# Nanobody substitutions at the surface of ribosomal protein bS16

Target, the bacterial small ribosomal subunit protein bS16: MAVKIRLRRMGAKKNPFYRIVVADSRSPRDGRFIEEIGYYDPIKKPAEVKIDEAKAQDWLKKGAQLSDTAKSLFVKAGIIPGRAKTNEA

Starting nanobody (VHH): QLQLVESGGGLVQPGGSLRLSCEASGSDFSILSMAWYRQAPGKQRELVAWINSSGLTYYADSVKGRFTISRDNAKNTVYLQMNSLRPEDTAIYYCAADTPEIRNTLDHWGKGTPVTVSS

Structure prediction before any mutation:
Amino acid sequence: MAVKIRLRRMGAKKNPFYRIVVADSRSPRDGRFIEEIGYYDPIKKPAEVKIDEAKAQDWLKKGAQLSDTAKSLFVKAGIIPGRAKTNEA
Amino acid sequence: QLQLVESGGGLVQPGGSLRLSCEASGSDFSILSMAWYRQAPGKQRELVAWINSSGLTYYADSVKGRFTISRDNAKNTVYLQMNSLRPEDTAIYYCAADTPEIRNTLDHWGKGTPVTVSS
Repeated sequence: MAVKIRLRRMGAKKNPFYRIVVADSRSPRDGRFIEEIGYYDPIKKPAEVKIDEAKAQDWLKKGAQLSDTAKSLFVKAGIIPGRAKTNEA
Repeated sequence: QLQLVESGGGLVQPGGSLRLSCEASGSDFSILSMAWYRQAPGKQRELVAWINSSGLTYYADSVKGRFTISRDNAKNTVYLQMNSLRPEDTAIYYCAADTPEIRNTLDHWGKGTPVTVSS
């Protein structure tokens, strides 16, 4: 079973709030999910990201794949290393 | 089928406090994500607070530090403790829920409980 960590929108189009979810990679983006492990509020200044780090690390250890957006948020939250180190040489 | 019943609204003076409750039935509460929304007359419904099944919380900036969302899985209830209330908090407050099995939704809503903050 392949799982993916991705964003699921909640709220109105003008007031977006995203949940960060673990889902089977075969599930539609806005369909079923296994669990919610965080949120992303892009409207706040600065934008707010909160991730249950213990659950996130456990799913990554199990091989969960990150969508591009989820990867960016995980880097911003310090859960995985960013690309800045590859440019330090 | 999931049913949500809000209670605890009322009239309160500025600076006062209220505790809203939302009791869920017809589903396994322990796996639900729960939210409070509010809608003032003539305005869009806005997210106030959210709590997931493991206790992770979110608050809108307008209420952060004043409102606290919590859950009691033994009572199938989510609470919103509202302190330091202001006239701009006047709205109908709605409880909303989602499950892992439900597509595309916080589409399970209660009927709402009115809160009026006025001197």

The site spans several strands of the target and their adjoining loops. Target Met10, Phe17 and Tyr39 form a largely nonpolar patch, bordered by the charged Arg8, Arg19, Glu36, Asp41, Lys44 and Lys50. The nanobody covers this patch mainly with CDR2 and nearby framework, while CDR3 reaches the target loop around Phe33.

All structures and outcomes here are computed from predicted interfaces, not measured. Each variant is compared with the template, the best design up to that point. Numbering runs sequentially along each chain rather than following an antibody scheme, and all substitutions are in the binder.

## Ser33→Thr

Ser33→Thr in CDR1 gives a predicted loss. The serine donates or accepts a hydrogen bond at target Glu36, whereas the threonine variant cannot be placed reliably on the target. Since the hydroxyl survives, the added methyl group may crowd it or turn it away.

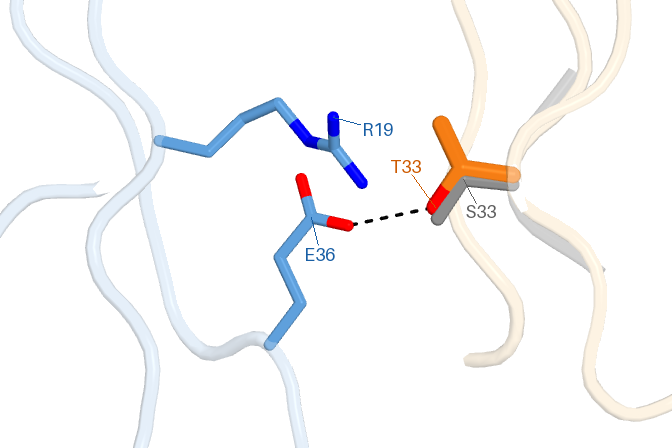
Ser33→Thr beside target Arg19 and Glu36, with the old side chain in gray, the new one in orange and target residues in blue. The close-ups each come from a single predicted structure, whose polar contacts are dashed; a bond that most other predictions lack is treated as absent in the text.

## Tyr58→His

With Tyr58→His in CDR2, predicted affinity falls. The tyrosine lies against target Phe17, Tyr39, Asp41 and Lys44 and hydrogen-bonds to Asp41. The variant has no dependable binding geometry, but histidine's smaller ring probably cannot supply both that coverage and that reach.

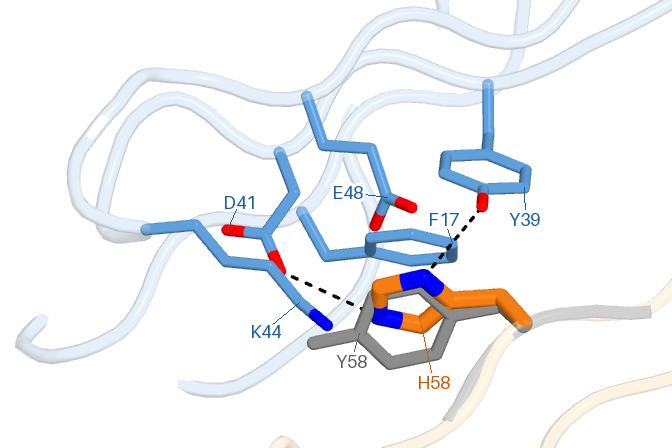
Tyr58→His among target Phe17, Tyr39, Asp41 and Lys44.

## Asn104→Gly

Asn104→Gly in CDR3 is disfavored by the calculation. The asparagine only grazes target Arg8 and Asp30, so its contacts do not explain why the modelled complex becomes uncertain. Glycine may make the loop too flexible.

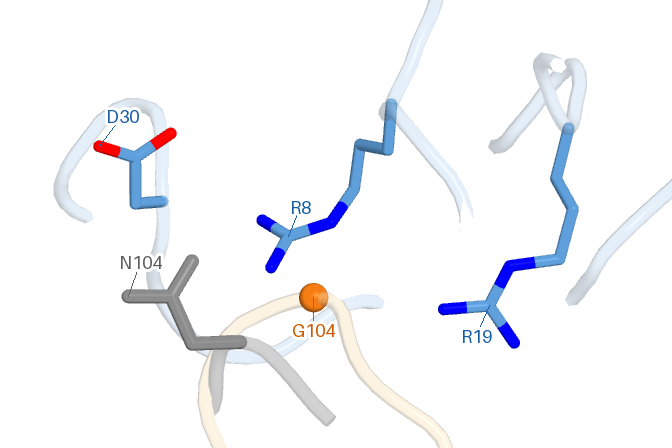
Asn104→Gly near target Arg8, Arg19 and Asp30.

## Leu56→Met

Leu56→Met in CDR2 gives a predicted gain, and this variant becomes the template. Leucine rests against target Gly38 and Lys50. Methionine keeps both and also reaches target Tyr39, Ile51 and Asp52. Its longer, unbranched side chain seems better able to follow the surface across these strands.

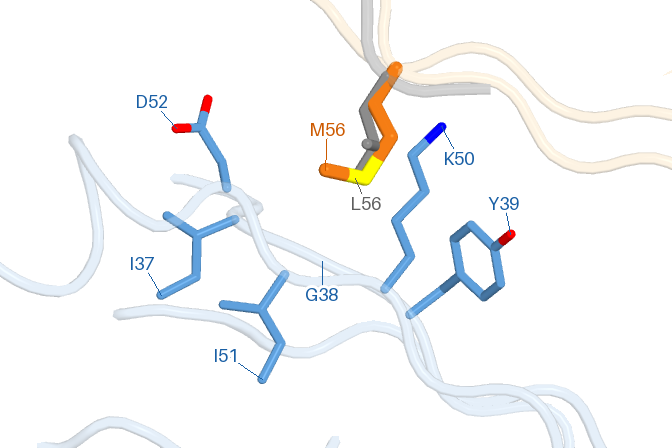
Leu56→Met with target Gly38, Tyr39, Lys50, Ile51 and Asp52.

## Asp98→Asn and Pro100→Asn

Predicted affinity rises with Asp98→Asn and Pro100→Asn in CDR3, and both enter the template. Binder Asp98 forms salt bridges with target Arg8 and Arg19 but sits near the negative target Glu36. Neutral Asn98 gives up the bridges and the repulsion, and leans on target Arg19.

Binder Asn100 keeps proline's packing and backbone hydrogen bond with target Phe33, adds a bond to that residue's backbone, and touches target Arg32. Elsewhere, binder Tyr37 meets target Met10, and binder Ile102 gains packing and a backbone hydrogen bond with target Gly31. Neither substitution can be credited separately.

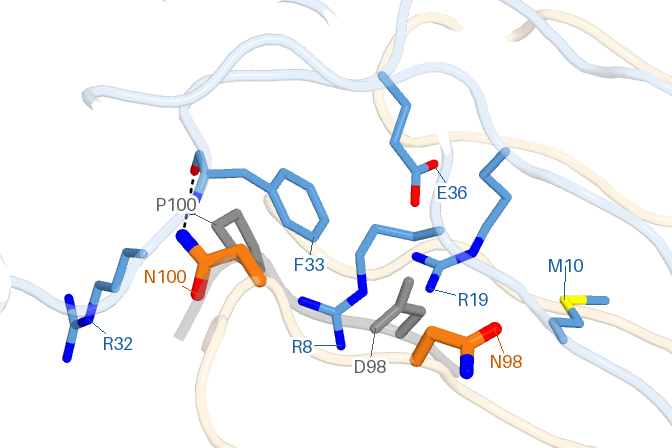
Asp98→Asn and Pro100→Asn with target Arg8, Arg19, Arg32, Phe33 and Glu36.

## Thr57→Asp and Asn98→Lys

The variant with Thr57→Asp in CDR2 and Asn98→Lys in CDR3 is expected to be a weaker binder. Position 57 goes from marginal contact to a salt bridge with target Lys50, position 98 trades target Arg19 for Met10, and binder Gln44 meets target Lys14. A positive charge near target Arg19 could outweigh these additions, though either substitution may be responsible.

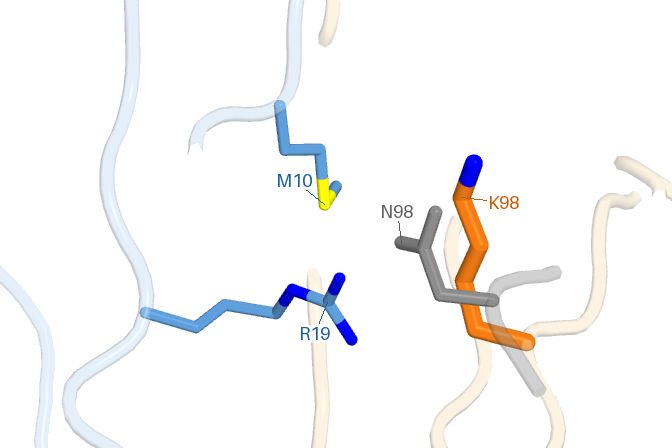
Asn98→Lys beside target Met10 and Arg19.

## Tyr58→Gln

Tyr58→Gln brings a large predicted loss. No reliable complex emerges. Glutamine can form hydrogen bonds but has no ring to lay against target Phe17 and Tyr39, which suggests that polarity alone cannot replace tyrosine.

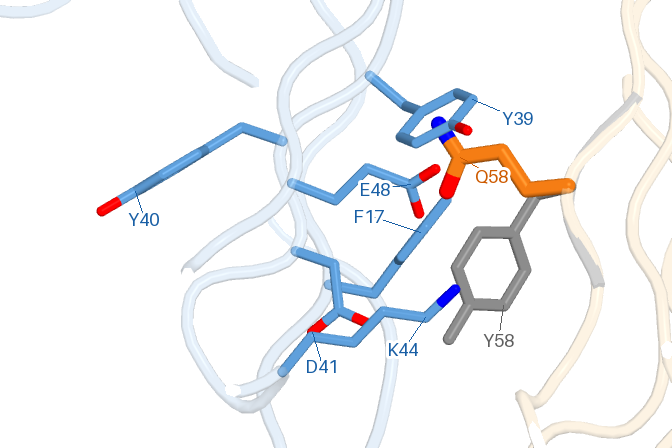
Tyr58→Gln laid onto the earlier design's pose, with target Phe17, Tyr39, Asp41 and Lys44.

## Ile102→Leu and Asp107→Tyr

Together, Ile102→Leu and Asp107→Tyr in CDR3 are strongly disfavored by the calculation. Leucine preserves isoleucine's backbone hydrogen bonds with target Arg8 and Gly31 and its contacts with Gly31 and Arg32, and adds packing against Arg8. Tyrosine settles on target Met10, which the aspartate only skims. These contacts do not account for the result.

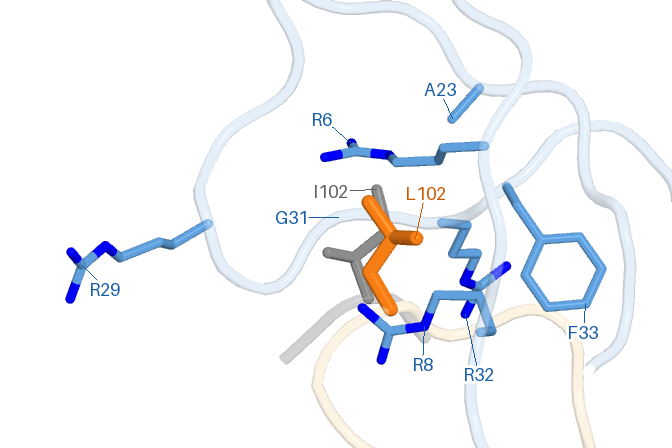
Ile102→Leu among target Arg8, Gly31, Arg32 and Phe33.

## Asn98→Glu

Asn98→Glu lowers predicted affinity. Glutamate keeps the contact with target Arg19, adds a salt bridge to it and touches target Met10. It also returns a negative charge to the vicinity of target Glu36, while binder Tyr37 loses target Met10. With both charges present on this part of the target, a neutral side chain may be the better compromise.

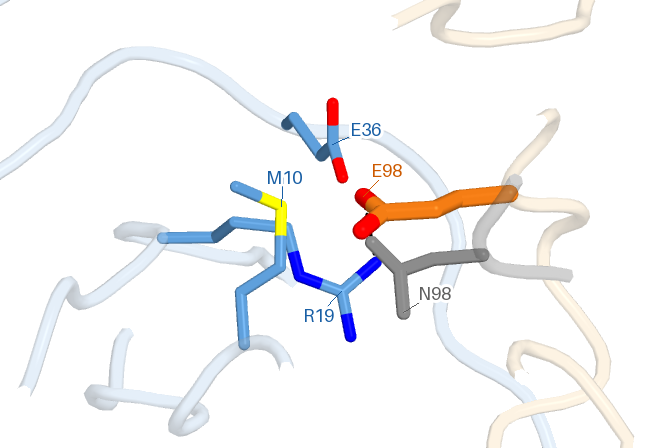
Asn98→Glu with target Met10, Arg19 and Glu36.

## Tyr58→Glu and Glu101→Ser

Predicted affinity falls sharply with Tyr58→Glu in CDR2 and Glu101→Ser in CDR3. The variant's placement is uncertain. Binder Glu101 only brushes target Arg8, Gly31 and Arg32, whereas position 58 loses its ring and would bring an acid close to target Asp41. The latter is a plausible cause, but this pair does not isolate it.

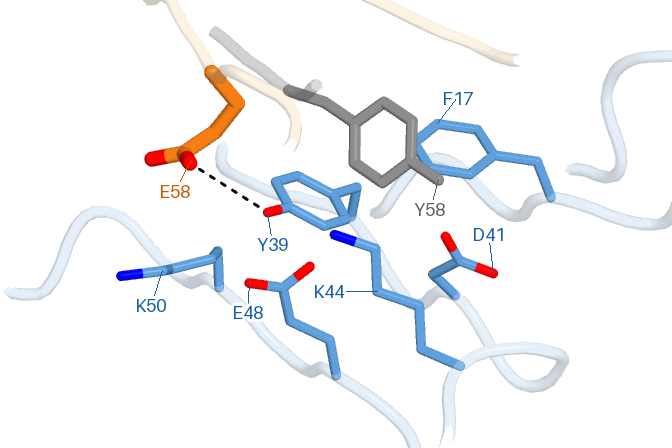
Tyr58→Glu among target Phe17, Tyr39, Asp41, Lys44 and Glu48.

## Ile102→Arg and Arg103→Lys

Combining Ile102→Arg and Arg103→Lys in CDR3 is expected to make a much weaker binder. The isoleucine engages target Arg8, Gly31 and Arg32, and the original arginine just reaches Gly31. Neither replacement holds a consistent contact. The nanobody shifts, losing contacts with target Met10, Lys44 and Lys55. Repulsion between binder Arg102 and the target's arginines may contribute.

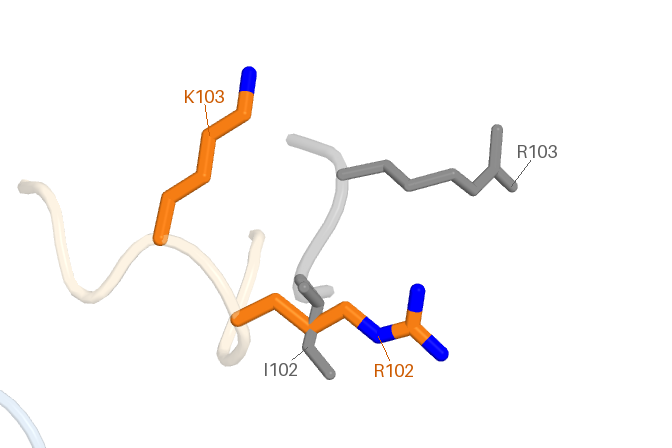
Ile102→Arg and Arg103→Lys, with the old binder laid onto the new pose and no target residue close enough to draw.

## Asn100→Pro and Asp107→Tyr

Asn100→Pro with Asp107→Tyr produces a large predicted loss. Proline still touches target Phe33, but the hydrogen bonds to it disappear, and binder Ile102 lets go of target Gly31 and Arg32. Binder Tyr107 again lies on target Met10. Its presence in two strongly disfavored variants makes it suspect, although it is not tested alone.

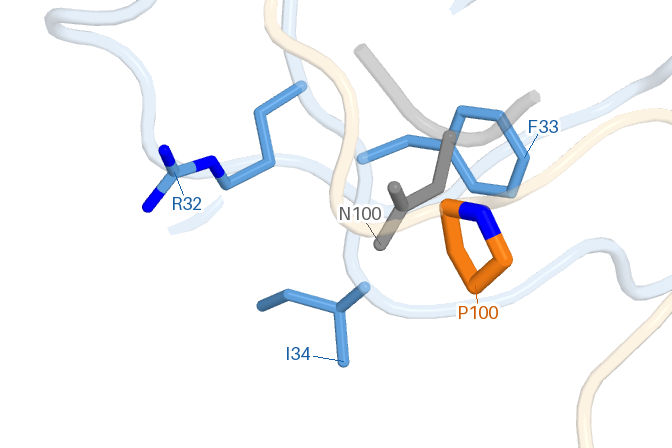
Asn100→Pro beside target Arg32, Phe33 and Ile34.

## Ser54→Asp and Asn100→Pro

Ser54→Asp in CDR2 with Asn100→Pro in CDR3 is favored by the calculation, and both are carried into the template. Aspartate turns serine's hydrogen bond with target Lys55, on a helix, into a salt bridge, despite lying near target Glu35. Proline here retains packing and the backbone-to-backbone bond with target Phe33, though not asparagine's extra contacts.

Binder Tyr37 loses target Met10, and binder Ile102 loses its bond to target Arg8 and its contact with Arg32. The new salt bridge may outweigh these costs, but the gain belongs to the pair.

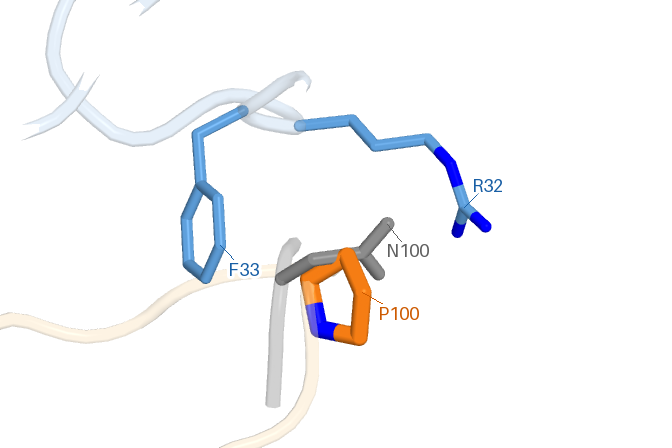
Asn100→Pro beside target Arg32 and Phe33.

## Ala35→Trp and Thr99→Val

With Ala35→Trp in CDR1 and Thr99→Val in CDR3, predicted affinity drops steeply. The original residues make only glancing contact, with target Met10 and Phe33 respectively, and the variant yields no trustworthy complex. Tryptophan may be too bulky for alanine's space, though valine could also contribute.

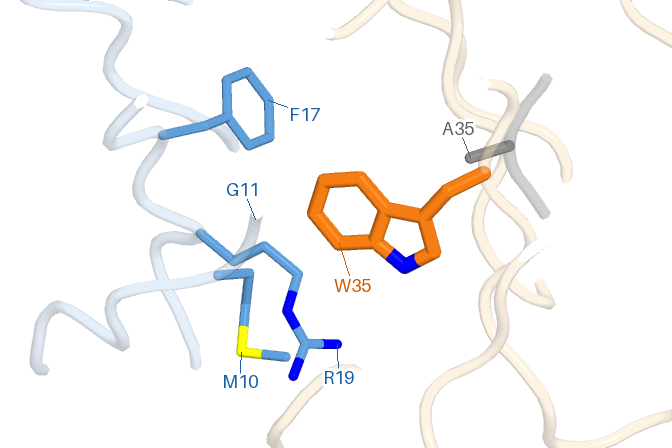
Ala35→Trp near target Met10, Gly11, Phe17 and Arg19.

## Trp50→Gln

Trp50→Gln in CDR2 is heavily disfavored by the calculation. Tryptophan spans target Met10, Phe17, Arg19 and Tyr39, and without it the binding geometry is unresolved. Glutamine is probably too small and polar to cover this central patch.

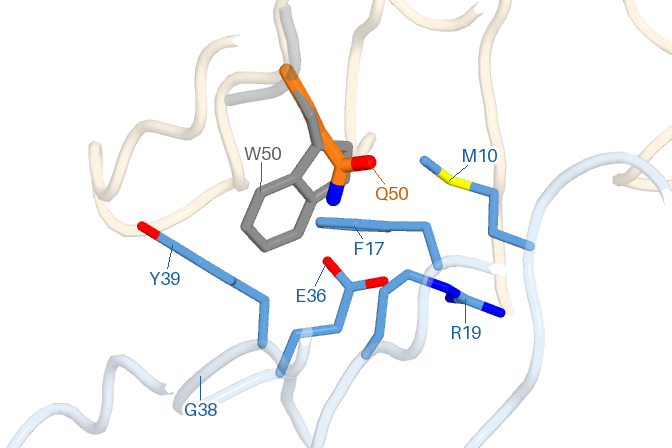
Trp50→Gln laid onto the earlier design's pose, with target Met10, Phe17, Arg19 and Tyr39.

## Asn52→His

Asn52→His in CDR2 results in a large predicted loss. Histidine keeps asparagine's hydrogen bond to the backbone of target Glu36 and adds packing there, but binder Met56 loses target Ile37 and Ile51. The larger side chain appears to disturb the fit of its own loop.

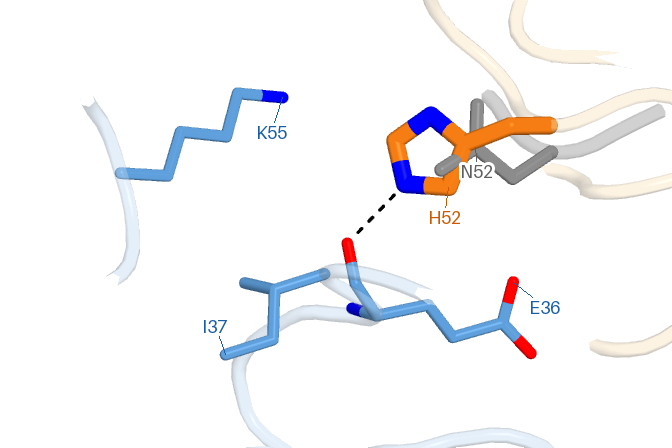
Asn52→His with target Glu36, Ile37 and Lys55.

## Thr57→Leu

Thr57→Leu in CDR2 leaves predicted affinity about the same, and the template keeps threonine. Both side chains only skirt target Tyr39 and Lys50, so the extra nonpolar surface probably finds little to cover.

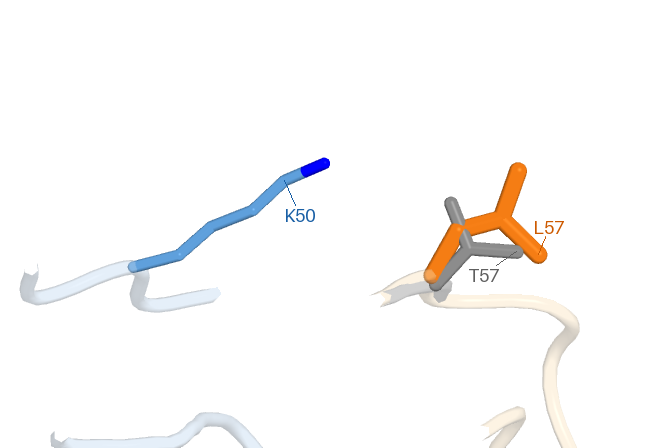
Thr57→Leu near target Lys50.

## Asn52→Ile

The Asn52→Ile variant is expected to be a far weaker binder. It cannot be positioned with confidence, and isoleucine has no polar group to bond with the backbone of target Glu36. Taken with the histidine result, this suggests that the position needs both compactness and hydrogen bonding.

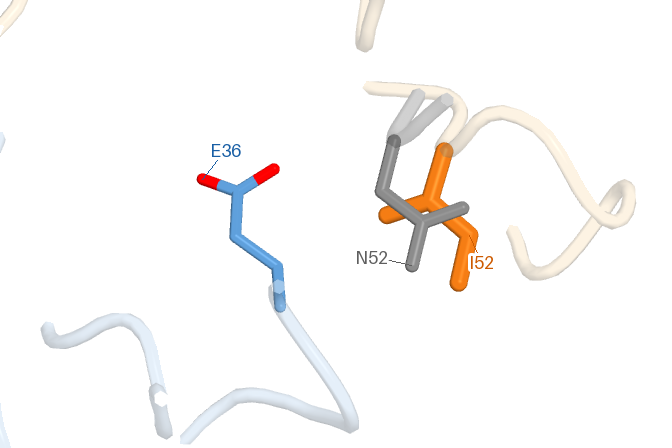
Asn52→Ile beside target Glu36.

## The design with Ser54→Asp, Leu56→Met and Asp98→Asn

The top-ranked sequence: QLQLVESGGGLVQPGGSLRLSCEASGSDFSILSMAWYRQAPGKQRELVAWINSDGMTYYADSVKGRFTISRDNAKNTVYLQMNSLRPEDTAIYYCAANTPEIRNTLDHWGKGTPVTVSS

This design is expected to be a much stronger binder than the start, and its interface is predicted with confidence. It differs at binder positions 54, 56 and 98, since position 100 returns to proline.

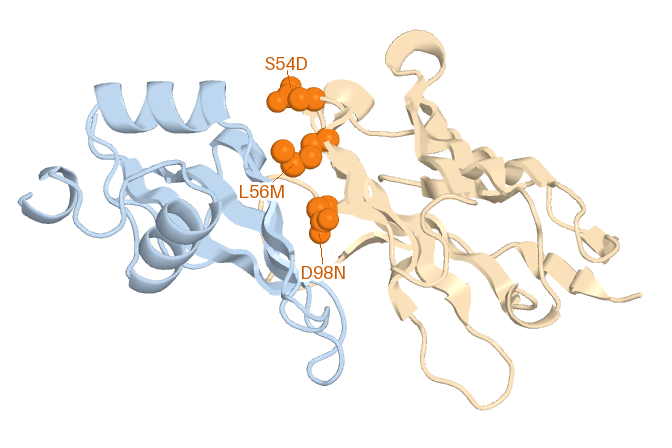
The whole final complex, with the target in pale blue, the binder in pale orange and the side chains that differ from the start as orange spheres.

## What bS16 wants from a binder

The predictions favor an interface built around CDR2. Binder Trp50 and Tyr58 supply large aromatic faces for the target's nonpolar patch, and the tyrosine also bonds to target Asp41. Flexible binder Met56 extends the coverage across the strands. Compact polar residues, binder Ser33 and Asn52, suit the side chain and backbone of target Glu36.

At binder position 98, between opposing target charges, neutral asparagine is preferred to glutamate. Binder Asp54 opposite target Lys55 is also favored, though only as part of a pair. In CDR3, the best design keeps Pro100 backbone-bonded to target Phe33 and nonpolar Ile102 against target Arg8 and Gly31.

The calculations argue against shrinking the binder's aromatics at 50 and 58, enlarging 33 or 52, and putting glycine at 104. Paired variants cast less certain doubt on bulk at 35, tyrosine at 107 and positive charge at 98 or 102. An added contact or salt bridge does not by itself ensure a predicted gain, so each is best judged together with its neighbors.